Fitting a nanobody to the helical face of a plasmid stabilization protein

The site on this plasmid stabilization protein, from unclassified Bacteroidota, posed a problem of mixed chemistry. Its helices and neighboring strands placed aromatic and aliphatic side chains beside charged ones, so a binder had to cover greasy surface without stranding polar groups away from water. All structures and changes in binding described here were computed, and none was confirmed by measurement.

Target sequence: MEIVWSERASQNLHHIYEYIAHDSVYYAERFVSKMVVSIEKQLISFPHTGRFVPELTHTPYHFLKEVIFGNYRILYNPDNLPHKITIIAVVHAKQKIQKLPIEDWVIE

Starting nanobody: QVQLVESGGGLVQPRGSLRLSCAASGFTIDNAFMSWYRQAPGKEREMVSTIFTKIDLINYSDSVKGRFTISRDNAKNTVYLHMNSLKPEDTAVYYCNARYGDEDPWGQGTQVTVSS

Predicted structure:
Amino acid sequence: MEIVWSERASQNLHHIYEYIAHDSVYYAERFVSKMVVSIEKQLISFPHTGRFVPELTHTPYHFLKEVIFGNYRILYNPDNLPHKITIIAVVHAKQKIQKLPIEDWVIE
Amino acid sequence: QVQLVESGGGLVQPRGSLRLSCAASGFTIDNAFMSWYRQAPGKEREMVSTIFTKIDLINYSDSVKGRFTISRDNAKNTVYLHMNSLKPEDTAVYYCNARYGDEDPWGQGTQVTVSS
């Protein structure tokens, strides 16, 4: 089983890194690396451990699942391709998922 | 044990180029933050560039953006800093750093001197 980080998810991580790094590069590096390691370890072992994203239930994107790390929701597709799990986005828990341009994220 | 060894420093003229290398041993660089820092005399050590090798998340300080490029070669377990358009203010000792698990190794440093 392979974890693939989409371009959007990688950009989300870059933004999180930069935001934290203004105060502490050390903490930014620890936070981002711990997040990636934790997510990958969890999803490689248990691809379906996440819950379906409640805000997306009645949308074309109802198949997306999420796991949590700190104050972040990690949206992923457990069945994108055989033997691949795709991380679609990393968003702050306070963001309203229904207001995000999710259709742009799944164009890939 | 865990070691980082820098090389490729030297004396170069303004607007010249250099490539620094950081060879890692005792761990694989494929899931680490690999960084270049520099320290000029009388100044604090500052971040130059960093790469999170797992997803190739790359960042540059504003002072080097557009002039320096960080890259990696997992087969050689090595990270590079390609420095172009060098300026006298780039003169410093350049250090390689890694964050891998709870490890935070530093190299010994390599001197880069930009002079006319």

Residues are numbered sequentially along each chain, without an antibody numbering scheme. Each variant was made from, and compared with, the best nanobody so far, called the template.

1. The first swap was phenylalanine 33 to leucine, in CDR1. The ring had rested against the target's Tyr17, Glu29, Val32 and Ser33. With leucine, the binder was predicted to hold the target less firmly. No reliable pose emerged, but a smaller, branched side chain probably could not cover the same surface.

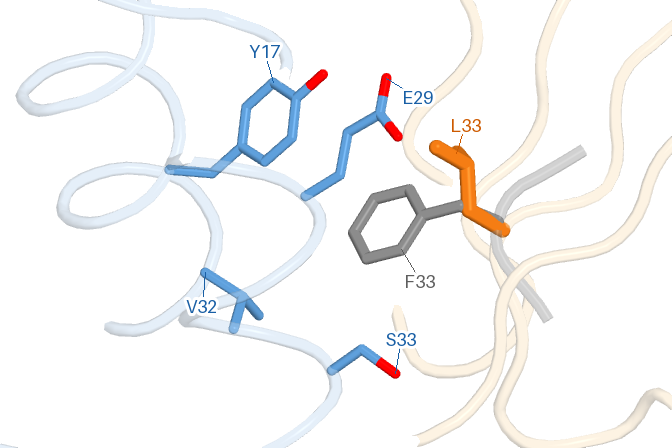
Phenylalanine 33 to leucine, with the old side chain in gray, the new in orange, and target Tyr17, Glu29, Val32 and Ser33 in blue. Throughout, dashed lines are the polar contacts of just the one model drawn; the text goes by what most predictions agree on, which may be fewer bonds.

2. Serine 35, which grazed the target's Glu29, was changed to aspartate. The computed outcome was a less stable complex. Its geometry was uncertain, though repulsion between neighboring carboxylates was a plausible cause.

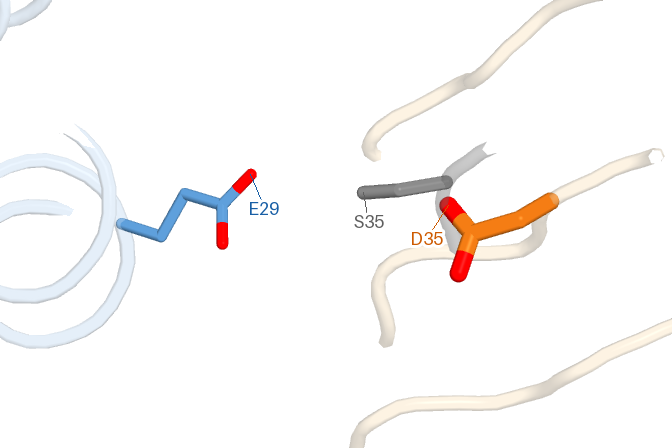
Serine 35 to aspartate, beside target Glu29.

3. Phenylalanine 33 to lysine again replaced the ring lying against the target's Tyr17, Glu29, Val32 and Ser33. The predicted verdict was a large loss. The binder could not be placed reliably, and any attraction to Glu29 apparently failed to repay the loss of aromatic packing.

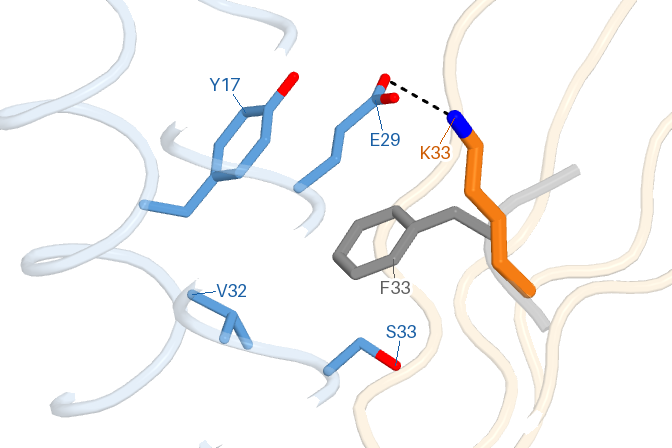
Phenylalanine 33 to lysine, with target Tyr17, Glu29, Val32 and Ser33.

4. This variant combined phenylalanine 33 to glutamate, lysine 54 to tyrosine and isoleucine 58 to threonine. Besides the ring's contacts, the template had a salt bridge from Lys54 to target Glu40, and Ile58 brushed target His14. In simulations, the variant bound far less favorably. It had no dependable pose; an acid near Glu29 and the missing salt bridge could both have contributed.

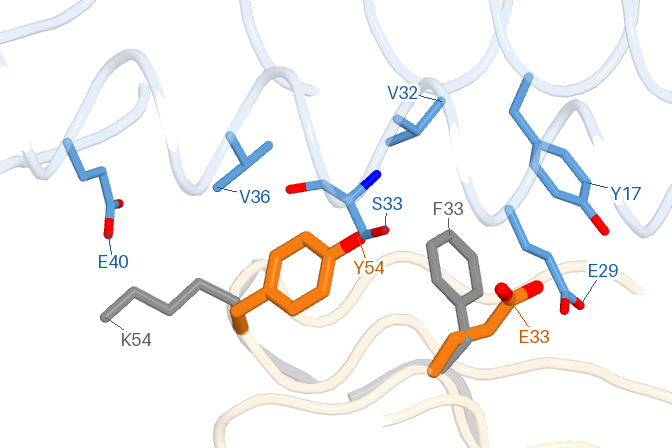
Lysine 54 to tyrosine and phenylalanine 33 to glutamate, laid onto the template's pose, with target Tyr17, Glu29, Val32 and Glu40.

5. Aspartate 102 to glutamate lengthened a CDR3 residue that only skimmed the target's Arg30. Per the model, recognition probably remained intact. The glutamate made no lasting contact, suggesting that the original touch mattered little. The template was retained.

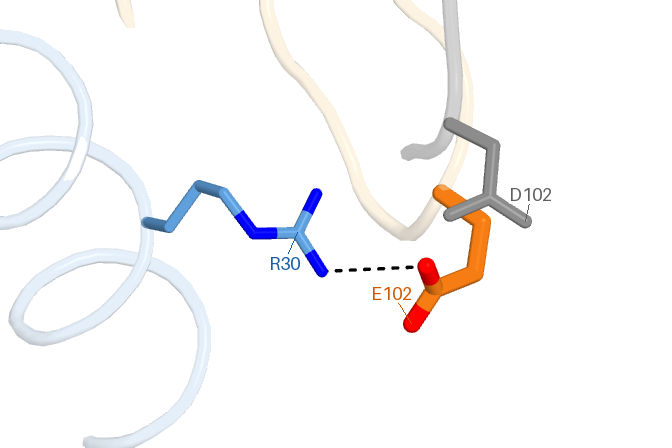
Aspartate 102 to glutamate, near target Arg30.

6. Next came phenylalanine 33 to leucine, serine 35 to arginine and phenylalanine 52 to tyrosine. The first two positions adjoined target Glu29, while the binder's Phe52 lay against target Val32, Ser33 and Val36. With these swaps, the predicted hold was far weaker, and no trustworthy pose was found. Leucine had already been costly alone, but the other two swaps' shares could not be separated.

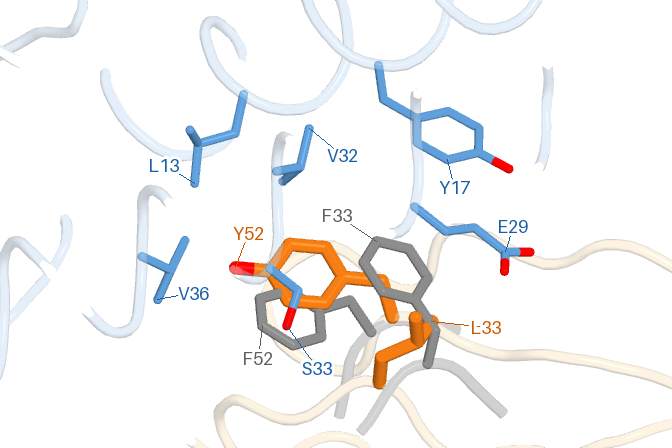
Phenylalanine 52 to tyrosine and phenylalanine 33 to leucine, with target Tyr17, Glu29, Val32 and Val36.

7. Phenylalanine 33 to glycine removed the side chain facing the target's Tyr17, Glu29, Val32 and Ser33. The predicted outcome was a destabilized complex, again of uncertain geometry. Since leucine, lysine and glycine each fell short, the broad, flat ring itself seemed important.

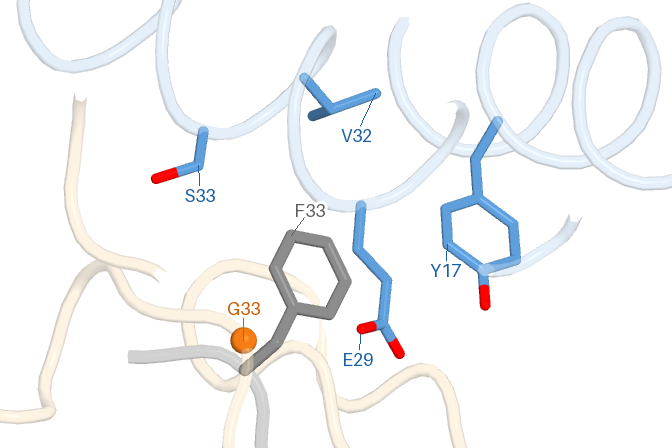
Phenylalanine 33 to glycine, with target Tyr17, Glu29, Val32 and Ser33.

8. Asparagine 31, in faint contact with the target's Val37, was swapped to tyrosine. The computed verdict was a gain, and this became the template. Tyr31 lay against target Val36, Val37 and Glu40 and hydrogen-bonded to Glu40, although the binder's Arg99 stopped packing against Glu29. A ring with a polar tip probably suited this boundary between valines and an acid.

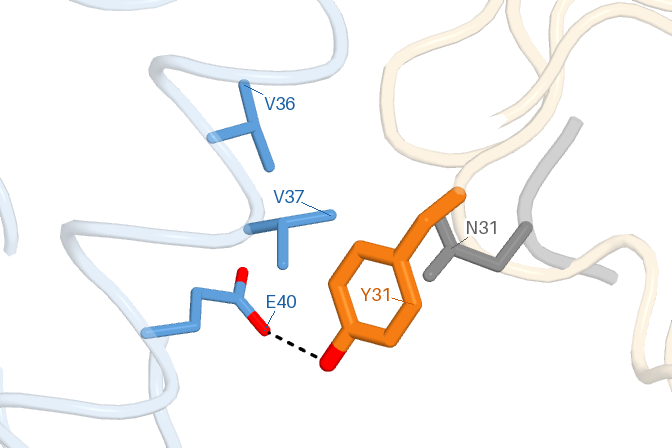
Asparagine 31 to tyrosine, with target Val36, Val37 and Glu40.

9. Phenylalanine 52 to tryptophan, leucine 57 to asparagine and glycine 101 to aspartate came together. On the target, Phe52 had covered Val32, Ser33 and Val36, Leu57 had covered His14 and Tyr17, and Gly101 had brushed Arg30, Ser33 and Lys34. In simulations, binding was much less favorable. Trp52 shifted to Leu13 and Val32, Asn57 hydrogen-bonded to His14, and Asp101 made a backbone hydrogen bond with Arg30. The binder's Ile55 left Trp5 and Leu13 for His14. The new polar contacts apparently did not compensate for disturbed nonpolar packing.

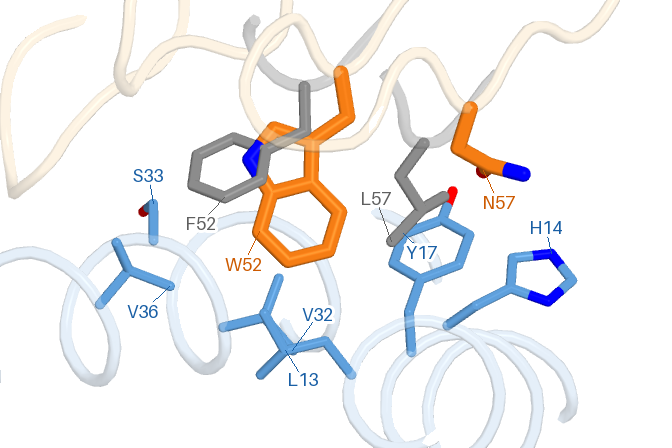
Phenylalanine 52 to tryptophan and leucine 57 to asparagine, with target Leu13, His14, Tyr17 and Val32.

10. Phenylalanine 52 to leucine altered only the ring covering the target's Val32, Ser33 and Val36. Per the model, it probably impaired recognition. Leucine hardly reached those residues, and the binder's Tyr31 lost Val36, though its Leu57 gained Leu13. The smaller side chain likely left the patch underfilled.

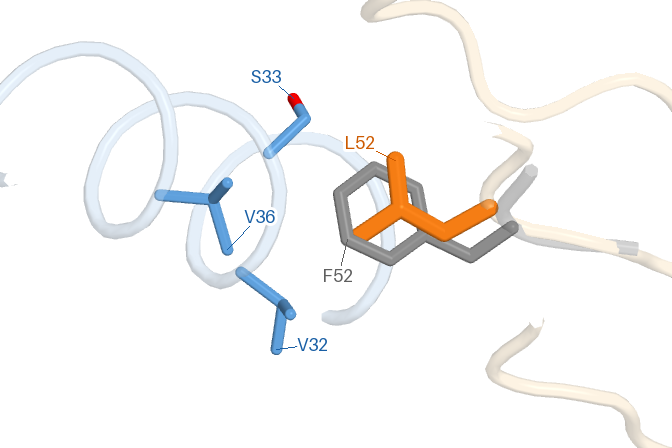
Phenylalanine 52 to leucine, with target Val32, Ser33 and Val36.

11. Lysine 54, salt-bridged to the target's Glu40, was changed to arginine. With arginine, the binder was predicted to hold more firmly, and the swap joined the template. Arg54 kept the bridge, leaned against Glu40 and hydrogen-bonded to the backbone of target Ile3. The binder's Asn59 also gained a hydrogen bond to His14. Arginine's wider guanidinium group probably helped by serving two partners at once.

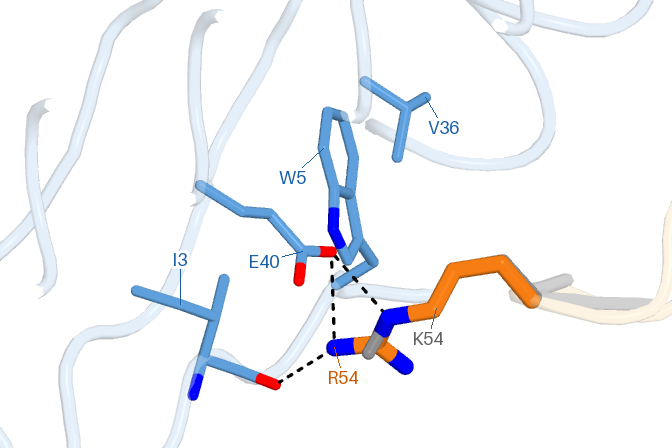
Lysine 54 to arginine, with target Ile3, Trp5, Val36 and Glu40.

12. This variant carried aspartate 30 to threonine, isoleucine 55 to valine and glutamate 103 to leucine. Only Ile55 had steady target contacts, with Trp5, Ser10 and Leu13. The computed outcome was essentially unchanged stability, and the template stayed. Val55 kept Trp5 and Leu13, perhaps the contacts that mattered, while the other two positions remained unengaged. The binder's Gly101 gained a backbone hydrogen bond with Arg30.

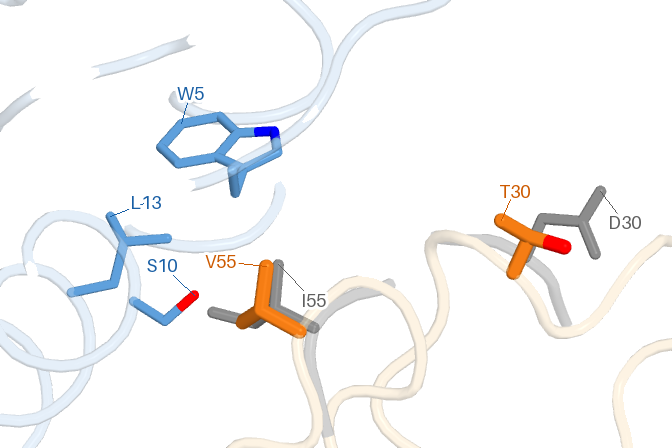
Isoleucine 55 to valine and aspartate 30 to threonine, with target Trp5, Ser10 and Leu13.

13. Tyrosine 100, which had no persistent target contact, was swapped to aspartate. The predicted verdict was neutral, so the swap was not kept. Aspartate merely grazed target Ser33, consistent with a position at the margin of the interface.

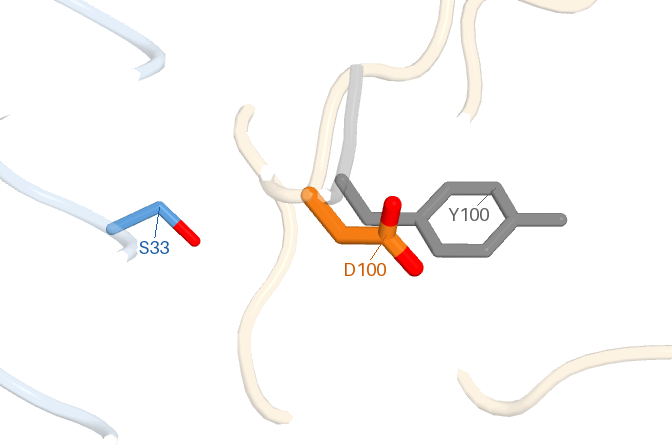
Tyrosine 100 to aspartate, near target Ser33.

14. Tyrosine 31 to arginine accompanied threonine 50 to isoleucine and phenylalanine 52 to tyrosine. On the target, Tyr31 had engaged Val36, Val37 and Glu40, Thr50 had brushed Tyr17 and Glu29, and Phe52 had covered Val32, Ser33 and Val36. In simulations, the variant bound far less favorably. Arg31 formed a salt bridge with Glu40 but abandoned the valines, Ile50 met Tyr17, and Tyr52 lost Ser33. The binder's Asn59 also lost its bond to His14. Uncovering the valines may have been costly, but no swap was isolated.

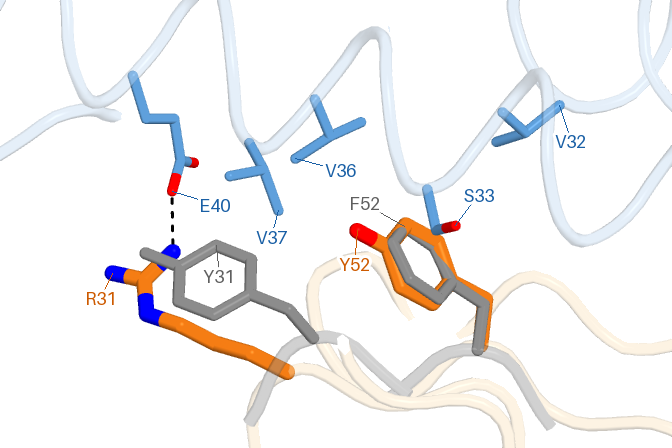
Phenylalanine 52 to tyrosine and tyrosine 31 to arginine, with target Val32, Val36, Val37 and Glu40.

15. Serine 35 to asparagine was combined with isoleucine 55 to valine and arginine 99 to tyrosine. On the target, Ser35 had grazed Glu29, Ile55 had touched Trp5, Ser10 and Leu13, and Arg99 had lain against Tyr26 and Glu29, forming a salt bridge with the latter. Per the model, recognition probably improved, and all three swaps entered the template. Asn35 hydrogen-bonded to Glu29, Val55 kept Trp5 and Leu13, and Tyr99 spread across Glu29, Arg30 and Ser33. Elsewhere, the binder's Ile58 replaced Asn59 as a hydrogen-bond partner for His14, using its backbone, while Tyr31 lost Val37 and Phe52 lost Ser33. A neutral donor and a ring together may have outweighed the salt bridge, though neither could be credited alone.

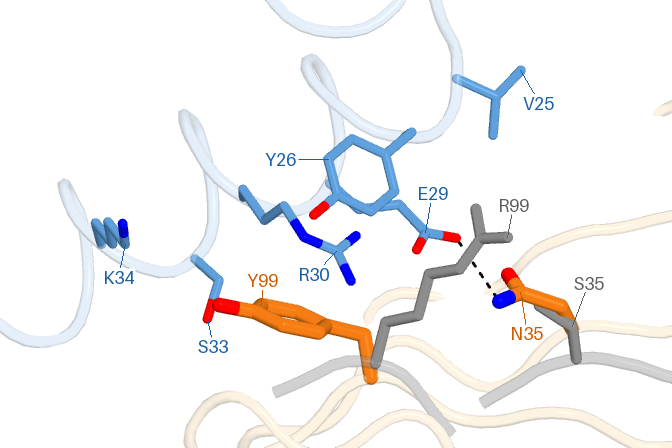
Arginine 99 to tyrosine and serine 35 to asparagine, with target Tyr26, Glu29, Arg30 and Ser33.

16. Leucine 57 to isoleucine reshaped a side chain resting on the target's Leu13, His14 and Tyr17. With isoleucine, the predicted hold was about as firm, and the template stood. All three contacts survived, and the binder's Asn59 regained its bond to His14, so either branching pattern seemed to fit.

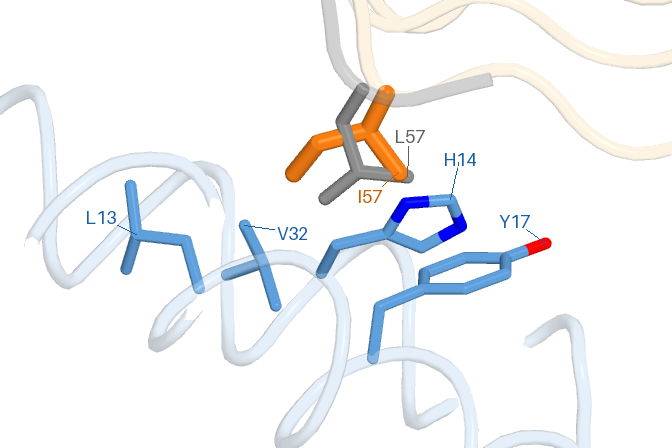
Leucine 57 to isoleucine, with target Leu13, His14, Tyr17 and Val32.

The best design was variant 15, carrying Tyr31, Asn35, Arg54, Val55 and Tyr99. It had a confidently modelled interface and was predicted to bind far better than the starting nanobody.

Final nanobody: QVQLVESGGGLVQPRGSLRLSCAASGFTIDYAFMNWYRQAPGKEREMVSTIFTRVDLINYSDSVKGRFTISRDNAKNTVYLHMNSLKPEDTAVYYCNAYYGDEDPWGQGTQVTVSS

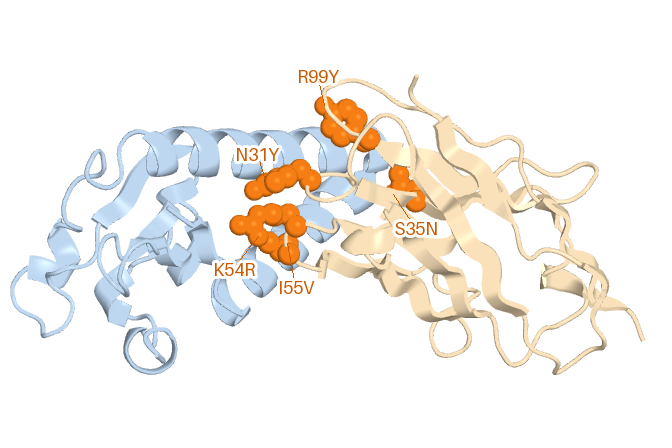
The final complex, with the target in pale blue, the binder in pale orange and the side chains changed from the start as orange spheres.

For this target, the predictions favored a nonpolar center: binder Phe33 against target Tyr17 and Val32, Phe52 over Val32 and Val36, and branched aliphatic residues at 55 and 57 facing Trp5, Leu13 and Tyr17. Around it, they favored side chains with two jobs, namely Tyr31 covering Val36 while bonding to Glu40, and Arg54 linking Glu40 to the Ile3 backbone. Near target Glu29 and Arg30, they favored Asn35 and Tyr99 in combination, with the binder's Asp104 forming a salt bridge to Arg30. Binder positions 30, 100, 102 and 103 appeared tolerant. The predictions argued against shrinking either phenylalanine, putting a charge at 33 or an acid at 35, and giving up nonpolar packing near the valines or Tyr17 for a lone polar contact.